# Nanobody design against tRNA (guanine-N(7)-)-methyltransferase

The target, tRNA (guanine-N(7)-)-methyltransferase: MGKDKLRKFAEVSTFKNVVQLDEGKDLKGKWGSQHFGNNNPIVLELACGKGEYTVNLAKLFPQKNFIGIDYKGNRIWRGAKTALEEGIDNVGFLRIQIETILEHFEENEVDEIWITFPDPQPQDSREKKRLTNPKFLERYQYIMKPDGLMHLKTDNDGFYAYTLDQIDVLGLTKEAQTDDLYHSELVDDVLSIKTYYEKKYLAHNKNINYVRWTFKK

The starting nanobody, numbered sequentially along its chain: EVQLVESGGGLVQPGGSLRLSCAASGRTLSDYHYAWFRQAPGQEREFVAGILGLVDYPLYADSVRGRFTNSRDNSKNTLYLQMNSLRAEDTAVYYCAAVSVFGLRRRFRPESMEYWGQGTLVTVSS

Predicted starting complex, target first:
């Protein structure tokens, strides 16, 4: 492990906007009141990586609270530090494995969940690790409000197709989809923000898949 | 559909223990969220404990947390409620109930449940 990675990991433990592992269990049901100090909607970004997308969403929507979730503390260091330096108070980070999410959020605590560019886990033997498999979807449904929105953005066609199949097989309600976000009627202020960063990091002649759905049948 | 049959109720002294069973038939346990509810005389049915169907994650009402253990045995299609340190206020008819995984219901409430057992009486009395 390089010196820079070790330093970032150690520094993250000092950040007030980063909650790690078992510390987050005390916030279950209390993220609004005790972490953010308000009753604004709560939005999660799963597998947030460096968390720069989480921070940019929080800037656009000061009336919502955002939590970037990733297991790698050295990755979330960048977004957490940026938020502290810029005084962005409506974003926080939770360092956990996503499989443990029920230990950190109560029933009906979350309004929206974003899954952005997840590891596609393409082998059939790794299906249980896909963030939209039925066990993960059951966890999300439990912590989400009844009308809560799920969002997926990905450049991986296989993961996109898998997710559409899960939505269909489970009888869930798909509200919008596109396999070419840039040239769709779905583009709005929120989706444009993600598209802008995708162009910066990922997009040279690459279509971006998008779907949003609810757990209503 | 699923059919639910509770058993194991009875008379027990305060501080004692009792184990309830709920035999489920017709579908596999992972197709449903399962819950135990109870109803004391003159009271509404109240949530006691639940298990999420796919992830097998137990949930507890605050009043029983630490005293009751909710579990299931998939090989027997049976749910168990181990009740320890029983108190007089635990006296009630206990019901097993089920609701489909990914159903319209988001919470363990009596009005959300699709299937009910007939109940088993638990009396905690000295």

All structures and outcomes here are computed, not measured, and real binding may differ.

Round 1. Leu54Ile + Phe108Tyr gives a poorer predicted binder. In CDR2, Ile54 keeps leucine's packing against target Pro134 and Glu138 and its backbone hydrogen bond to Glu138, and also reaches Lys135. The light touch of CDR3 residue 108 shifts from target Tyr142 to Glu107, while binder His33 gains a hydrogen bond to Glu138. These contacts do not explain the decline, and the starting design remains the parent.

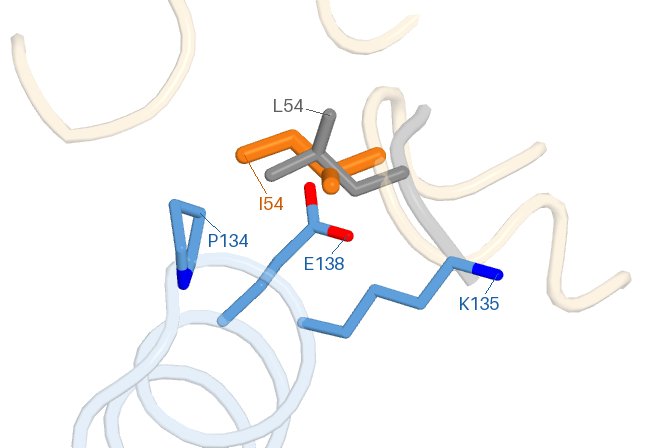
Leu54Ile beside target Pro134, Lys135 and Glu138, with the old side chain gray, the new one orange and target residues blue. In every panel, a dashed line is a polar contact in that particular model; some don't hold up in repeat predictions, and the text doesn't count them.

Round 2. Asp31Ser + Leu104Gly outperforms the parent in silico. Residue 31, in CDR1, has no lasting target contact in either form, and in CDR3 Gly104 only grazes target Lys217, where leucine had no stable partner. Elsewhere, binder Leu54 now rests against target Lys135, and binder Arg107 forms a salt bridge with target Glu107. The benefit may be indirect, perhaps through loop shape. Both mutations are carried forward.

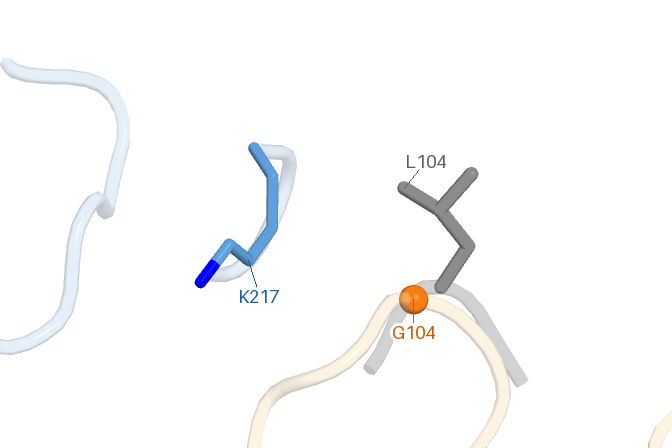
Leu104Gly near target Lys217.

Round 3. With Leu54Pro + Tyr57Pro, the modelled interface deteriorates sharply, and no reliable binding position emerges. In the parent, Leu54 lies against target Pro134, Lys135 and Glu138, while Tyr57 leans on target Leu102. Proline restricts the backbone and lacks an amide hydrogen, so it probably distorts CDR2 and breaks the backbone bond from residue 54 to Glu138. The parent stays.

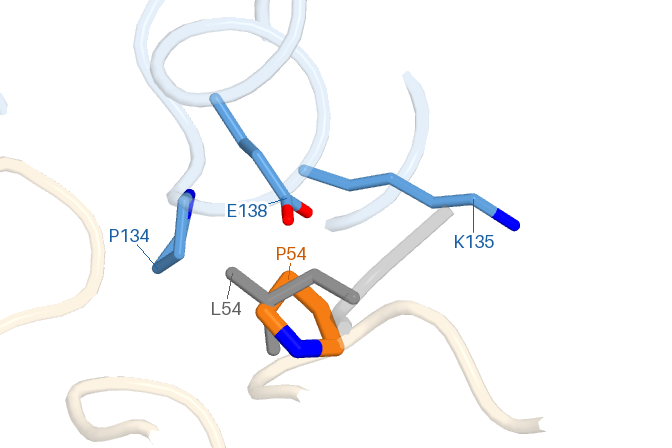
Leu54Pro with target Pro134, Lys135 and Glu138.

Round 4. Tyr57Ile + Leu59Ile + Val101Asn is predicted to weaken binding. The CDR2 isoleucines keep their predecessors' partners, target Leu102 for residue 57 and Tyr142 for residue 59. In CDR3, Asn101 hydrogen-bonds to target Glu138, which valine only brushed, and binder Phe108 settles against Tyr142. The isoleucines may fit less snugly, but the contacts show no clear cause, and the mutations are dropped.

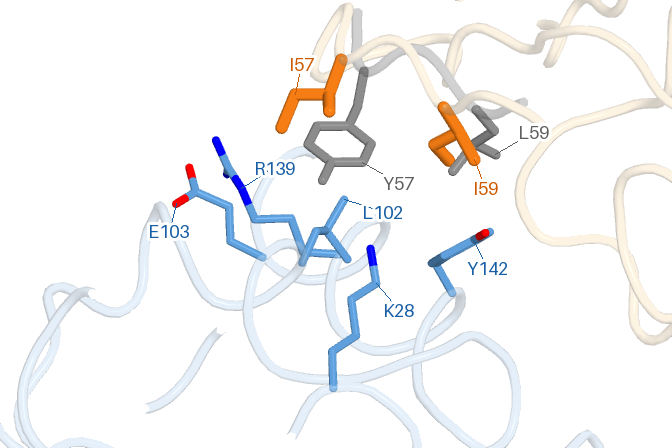
Tyr57Ile and Leu59Ile among target Leu102, Glu103, Arg139 and Tyr142.

Round 5. Leu54Pro + Phe102Leu underperforms badly in silico and cannot be placed on the target with confidence. The parent's Phe102, in CDR3, nestles among target Leu137, Glu138, Gln141, Leu170, Leu172 and Phe215, with a backbone hydrogen bond to Lys217. Leucine would probably fill this largely hydrophobic pocket less well. However, Leu54Pro also appears in round 3 and could account for the result alone. Neither is kept.

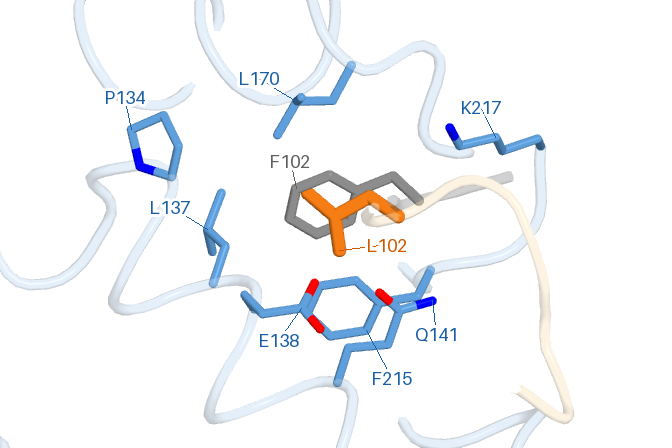
Phe102Leu surrounded by target Pro134, Leu137, Glu138, Gln141, Leu170, Phe215 and Lys217.

Round 6. Val55Leu + Gly104Glu + Arg107Phe yields a better predicted binder. In CDR2, Leu55 retains valine's packing against target Lys135 and Arg139 and its backbone bond to Glu138, and now packs against Glu138 too. Glu104 finds no lasting partner. Phe107 trades the salt bridge to target Glu107 for contact with the helix residues Gln141 and Tyr142. That new packing may outweigh the losses, which include binder Gly53's backbone bond to Glu138, Leu54's contact with Lys135 and Phe102's with Leu172. This variant becomes the parent.

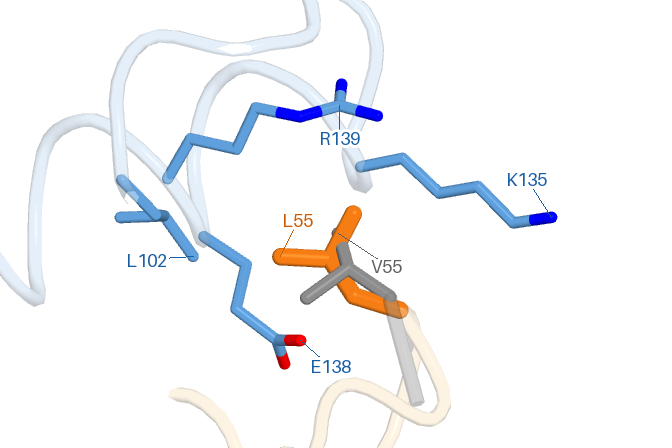
Val55Leu with target Leu102, Lys135, Glu138 and Arg139.

Round 7. The modelled interface deteriorates with Leu55Thr + Phe107Ser. Thr55 replaces packing against target Glu138 with an extra hydrogen bond, and binder Leu52 and Gly53 also engage that glutamate. However, little Ser107 leaves target Gln141 and Tyr142 and merely skims Glu107, and binder Phe102 loses Gln141 as well. The polar gains seem not to repay the lost packing, so the parent is retained.

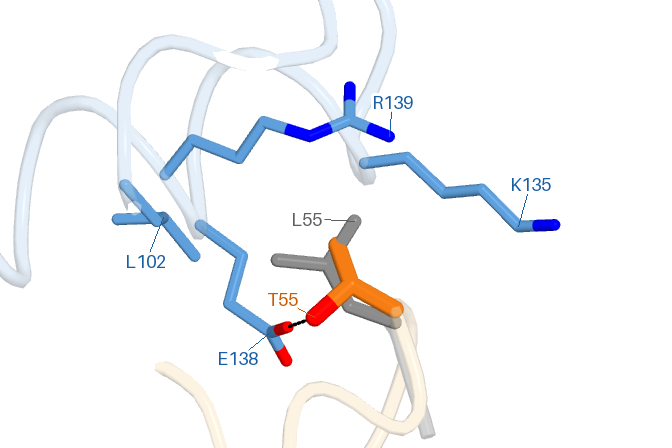
Leu55Thr with target Leu102, Lys135, Glu138 and Arg139.

Round 8. Val101His + Arg109Asn is a much poorer predicted binder, with no dependable docking position. Both CDR3 residues make only glancing contact in the parent, Val101 with target Glu138 and Arg109 with target Asn108. Such contacts cannot explain so large an effect, though either residue might support the loop's shape. The pair is discarded.

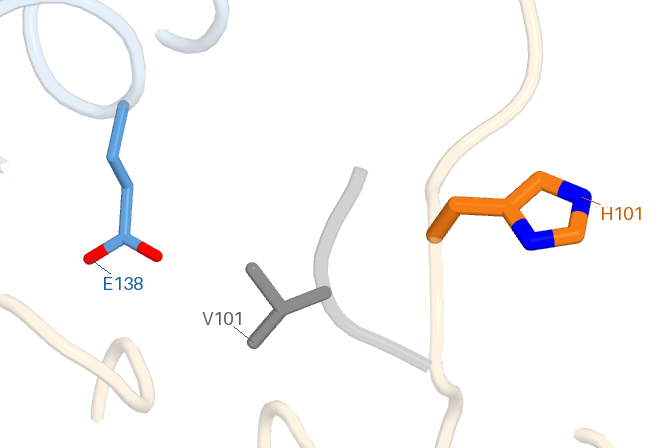
Val101His near target Glu138, with the variant superimposed on the parent's pose.

Round 9. Tyr57Gln + Arg105Tyr + Arg109Lys is predicted to weaken binding greatly, leaving the complex uncertain. The parent's Tyr57 rests on target Leu102, whereas in CDR3 Arg105 has no stable contact and Arg109 just reaches target Asn108. Polar glutamine is plausibly a worse partner for leucine than an aromatic ring, but the CDR3 changes could matter as much. The parent is unchanged.

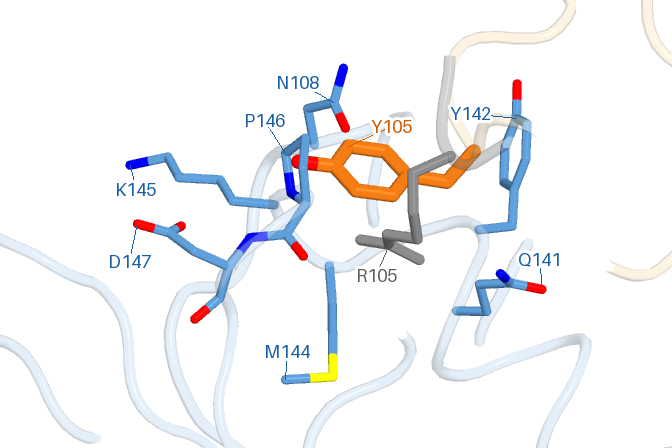
Arg105Tyr near target Asn108, Gln141, Tyr142, Met144 and Pro146, with the variant overlaid on the parent's pose.

Round 10. Gly53Lys + Arg105Lys falls far below the parent in silico. Residue 53, in CDR2, still only brushes target Glu138, so the new positive charge gains no salt bridge. Residue 105 stays unengaged, and binder Phe102 loses target Gln141. The contacts say little about the size of the drop, although CDR2 may need glycine's backbone freedom. Both mutations are set aside.

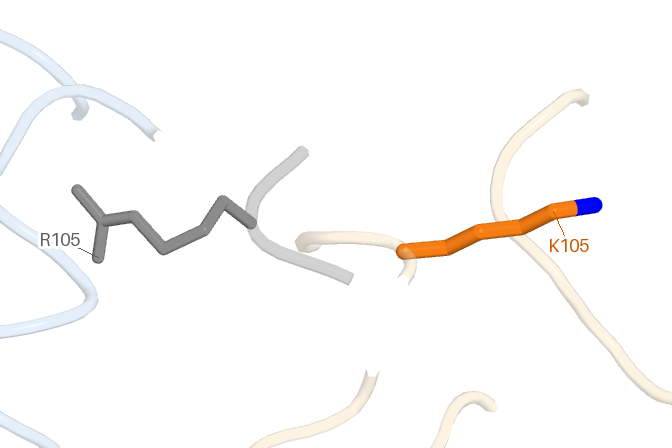
Arg105Lys, with the parent overlaid on the variant's pose and no target residue near enough to draw.

Round 11. Leu55Val + Phe107Pro is predicted to strengthen binding. The restored Val55 gives up packing against target Glu138 but keeps its backbone bond and its contacts with Lys135 and Arg139. Pro107 holds on to target Tyr142, although both it and binder Phe102 let go of Gln141. Binder Gly103 now forms a backbone hydrogen bond to Gln141, Glu104 bonds to the backbone of target Lys217, and Leu54 regains Lys135. Proline may steady CDR3 in a shape that allows the new bonds, though its effect is not isolated. This is the new parent.

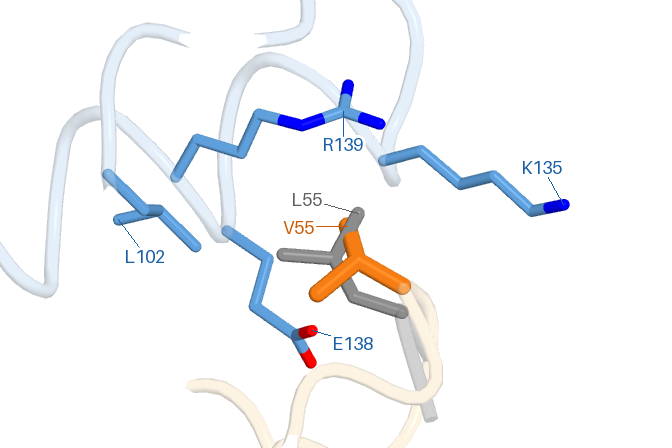
Leu55Val with target Leu102, Lys135, Glu138 and Arg139.

Round 12. Val55Tyr + Arg106Leu makes a far poorer predicted binder, which docks differently. In the parent, Arg106 of CDR3 forms a salt bridge with target Glu107 and hydrogen-bonds to Asn108 and the backbone of Gln141, Tyr142 and Met144. Leucine's side chain can do none of this, and tyrosine may be too bulky at position 55. Tyr55 ends up against target Lys3 and Leu6, and Leu106 against Phe9, Val12, Ser13, Gln20 and Arg95. The parent stands.

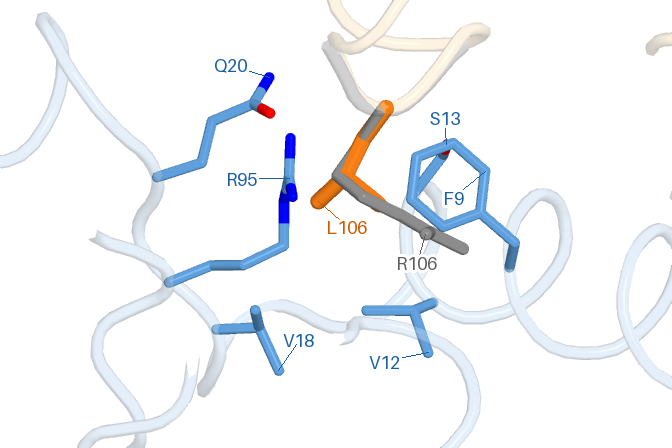
Arg106Leu among target Phe9, Val12, Ser13, Gln20 and Arg95, with the parent overlaid on the variant's pose.

Round 13. Under His33Arg + Tyr57Ile + Arg106Tyr, the modelled interface deteriorates severely, and no trustworthy arrangement remains. The parent's His33, in CDR1, lies against target Glu138, and Tyr57 against target Leu102 and Glu103. Since Tyr57Ile still allows docking in round 4, suspicion falls more on the other mutations, especially because tyrosine cannot reproduce Arg106's charge and hydrogen-bond network. None is adopted.

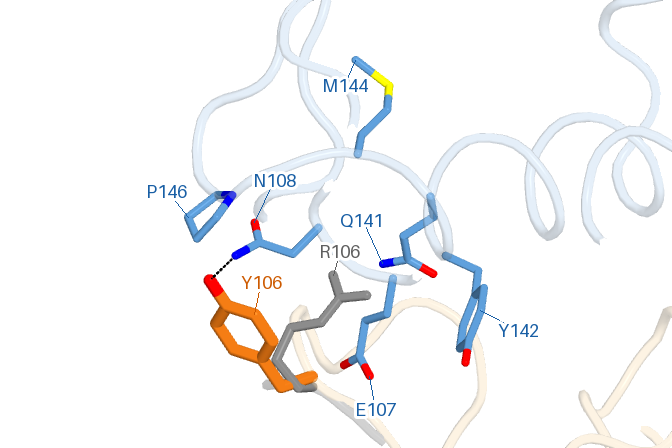
Arg106Tyr with target Glu107, Asn108, Gln141, Tyr142, Met144 and Pro146.

Round 14. Leu52Arg + Tyr57Lys + Phe102Tyr underperforms by a wide margin in silico and has no convincing placement. It puts charges into CDR2 where Leu52 meets target Tyr142 and Tyr57 meets target Leu102 and Glu103. It also adds a hydroxyl to the ring held by target Pro134, Leu137, Glu138, Leu170 and Phe215. Any of these could disturb nonpolar packing, and the parent is kept.

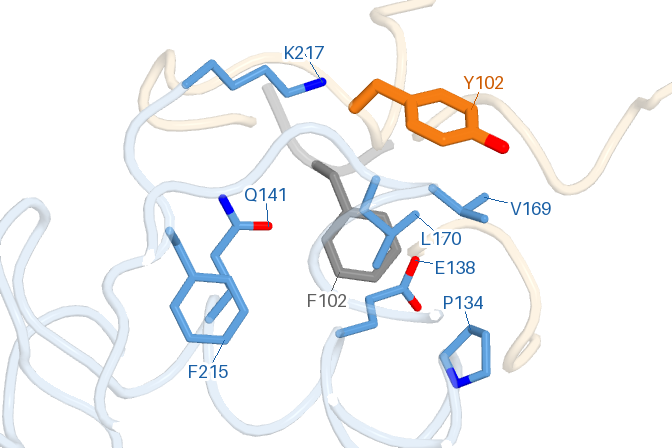
Phe102Tyr among target Pro134, Glu138, Gln141, Leu170 and Phe215, with the variant superimposed on the parent's pose.

Round 15. Val55Thr + Glu104Leu is a poorer predicted binder. Thr55 keeps valine's contacts and adds packing and a hydrogen bond with target Glu138, while binder Gly53 and Tyr57 gain bonds to target Glu138 and Leu102, respectively. Leu104, however, gives up target Lys217 for packing against Lys216, and binder Phe102 loses target Pro134. As in round 7, added hydrogen bonds apparently fail to offset losses in CDR3. The mutations are not kept.

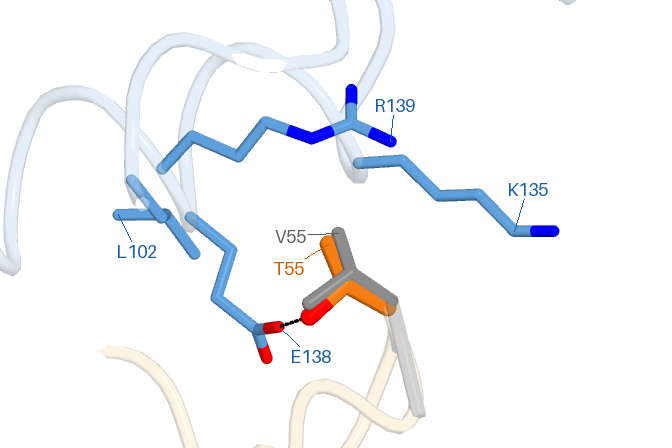
Val55Thr with target Leu102, Lys135, Glu138 and Arg139.

The best design is that of round 11, carrying Asp31Ser + Leu104Glu + Arg107Pro relative to the start. It is a far better predicted binder than the starting nanobody, and its interface is modelled with confidence.

Its sequence: EVQLVESGGGLVQPGGSLRLSCAASGRTLSSYHYAWFRQAPGQEREFVAGILGLVDYPLYADSVRGRFTNSRDNSKNTLYLQMNSLRAEDTAVYYCAAVSVFGERRPFRPESMEYWGQGTLVTVSS

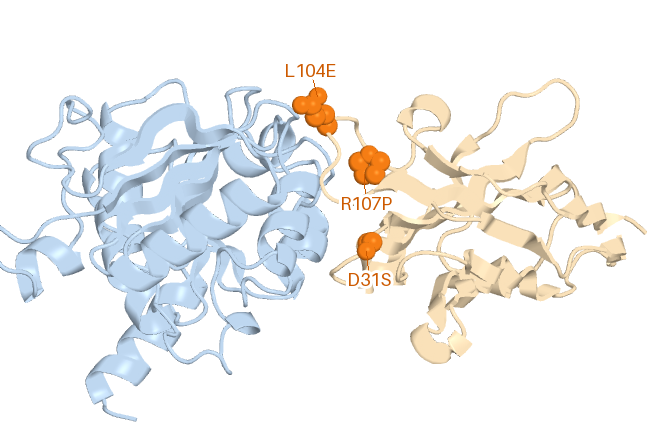
The whole final complex, with the target pale blue, the binder pale orange and side chains that differ from the start as orange spheres.

The predictions favor a binder that grips the target helix running from Pro134 to Tyr142, although every round combines mutations, so single-position preferences are inferences. In CDR2, they favor Gly53, Leu54 and a modest aliphatic residue at 55, valine or leucine, with the backbone of 54 and 55 bonding to target Glu138. Binder His33 also rests on that glutamate, while hydrophobic Leu52 and Leu59 cover target Tyr142 and aromatic Tyr57 covers target Leu102.

In CDR3, they favor Phe102 in the pocket lined by target Leu137, Leu170 and Phe215, and Arg106 to pair with target Glu107 and bond to the backbone at the helix's end. Around these anchors, the best model uses Gly103 to reach target Gln141, Glu104 to reach target Lys217, nonpolar Pro107 and Phe108 against target Tyr142, and Arg109 for another salt bridge to target Glu107.

The predictions argue against proline at binder position 54, charged side chains at 52, 53 or 57, replacing Phe102 or Arg106, and trading packing for extra hydrogen bonds to target Glu138. They also favor leaving binder Val101, Arg105 and Arg109 alone, since every variant that alters them fares worse, even when they have little contact with the target.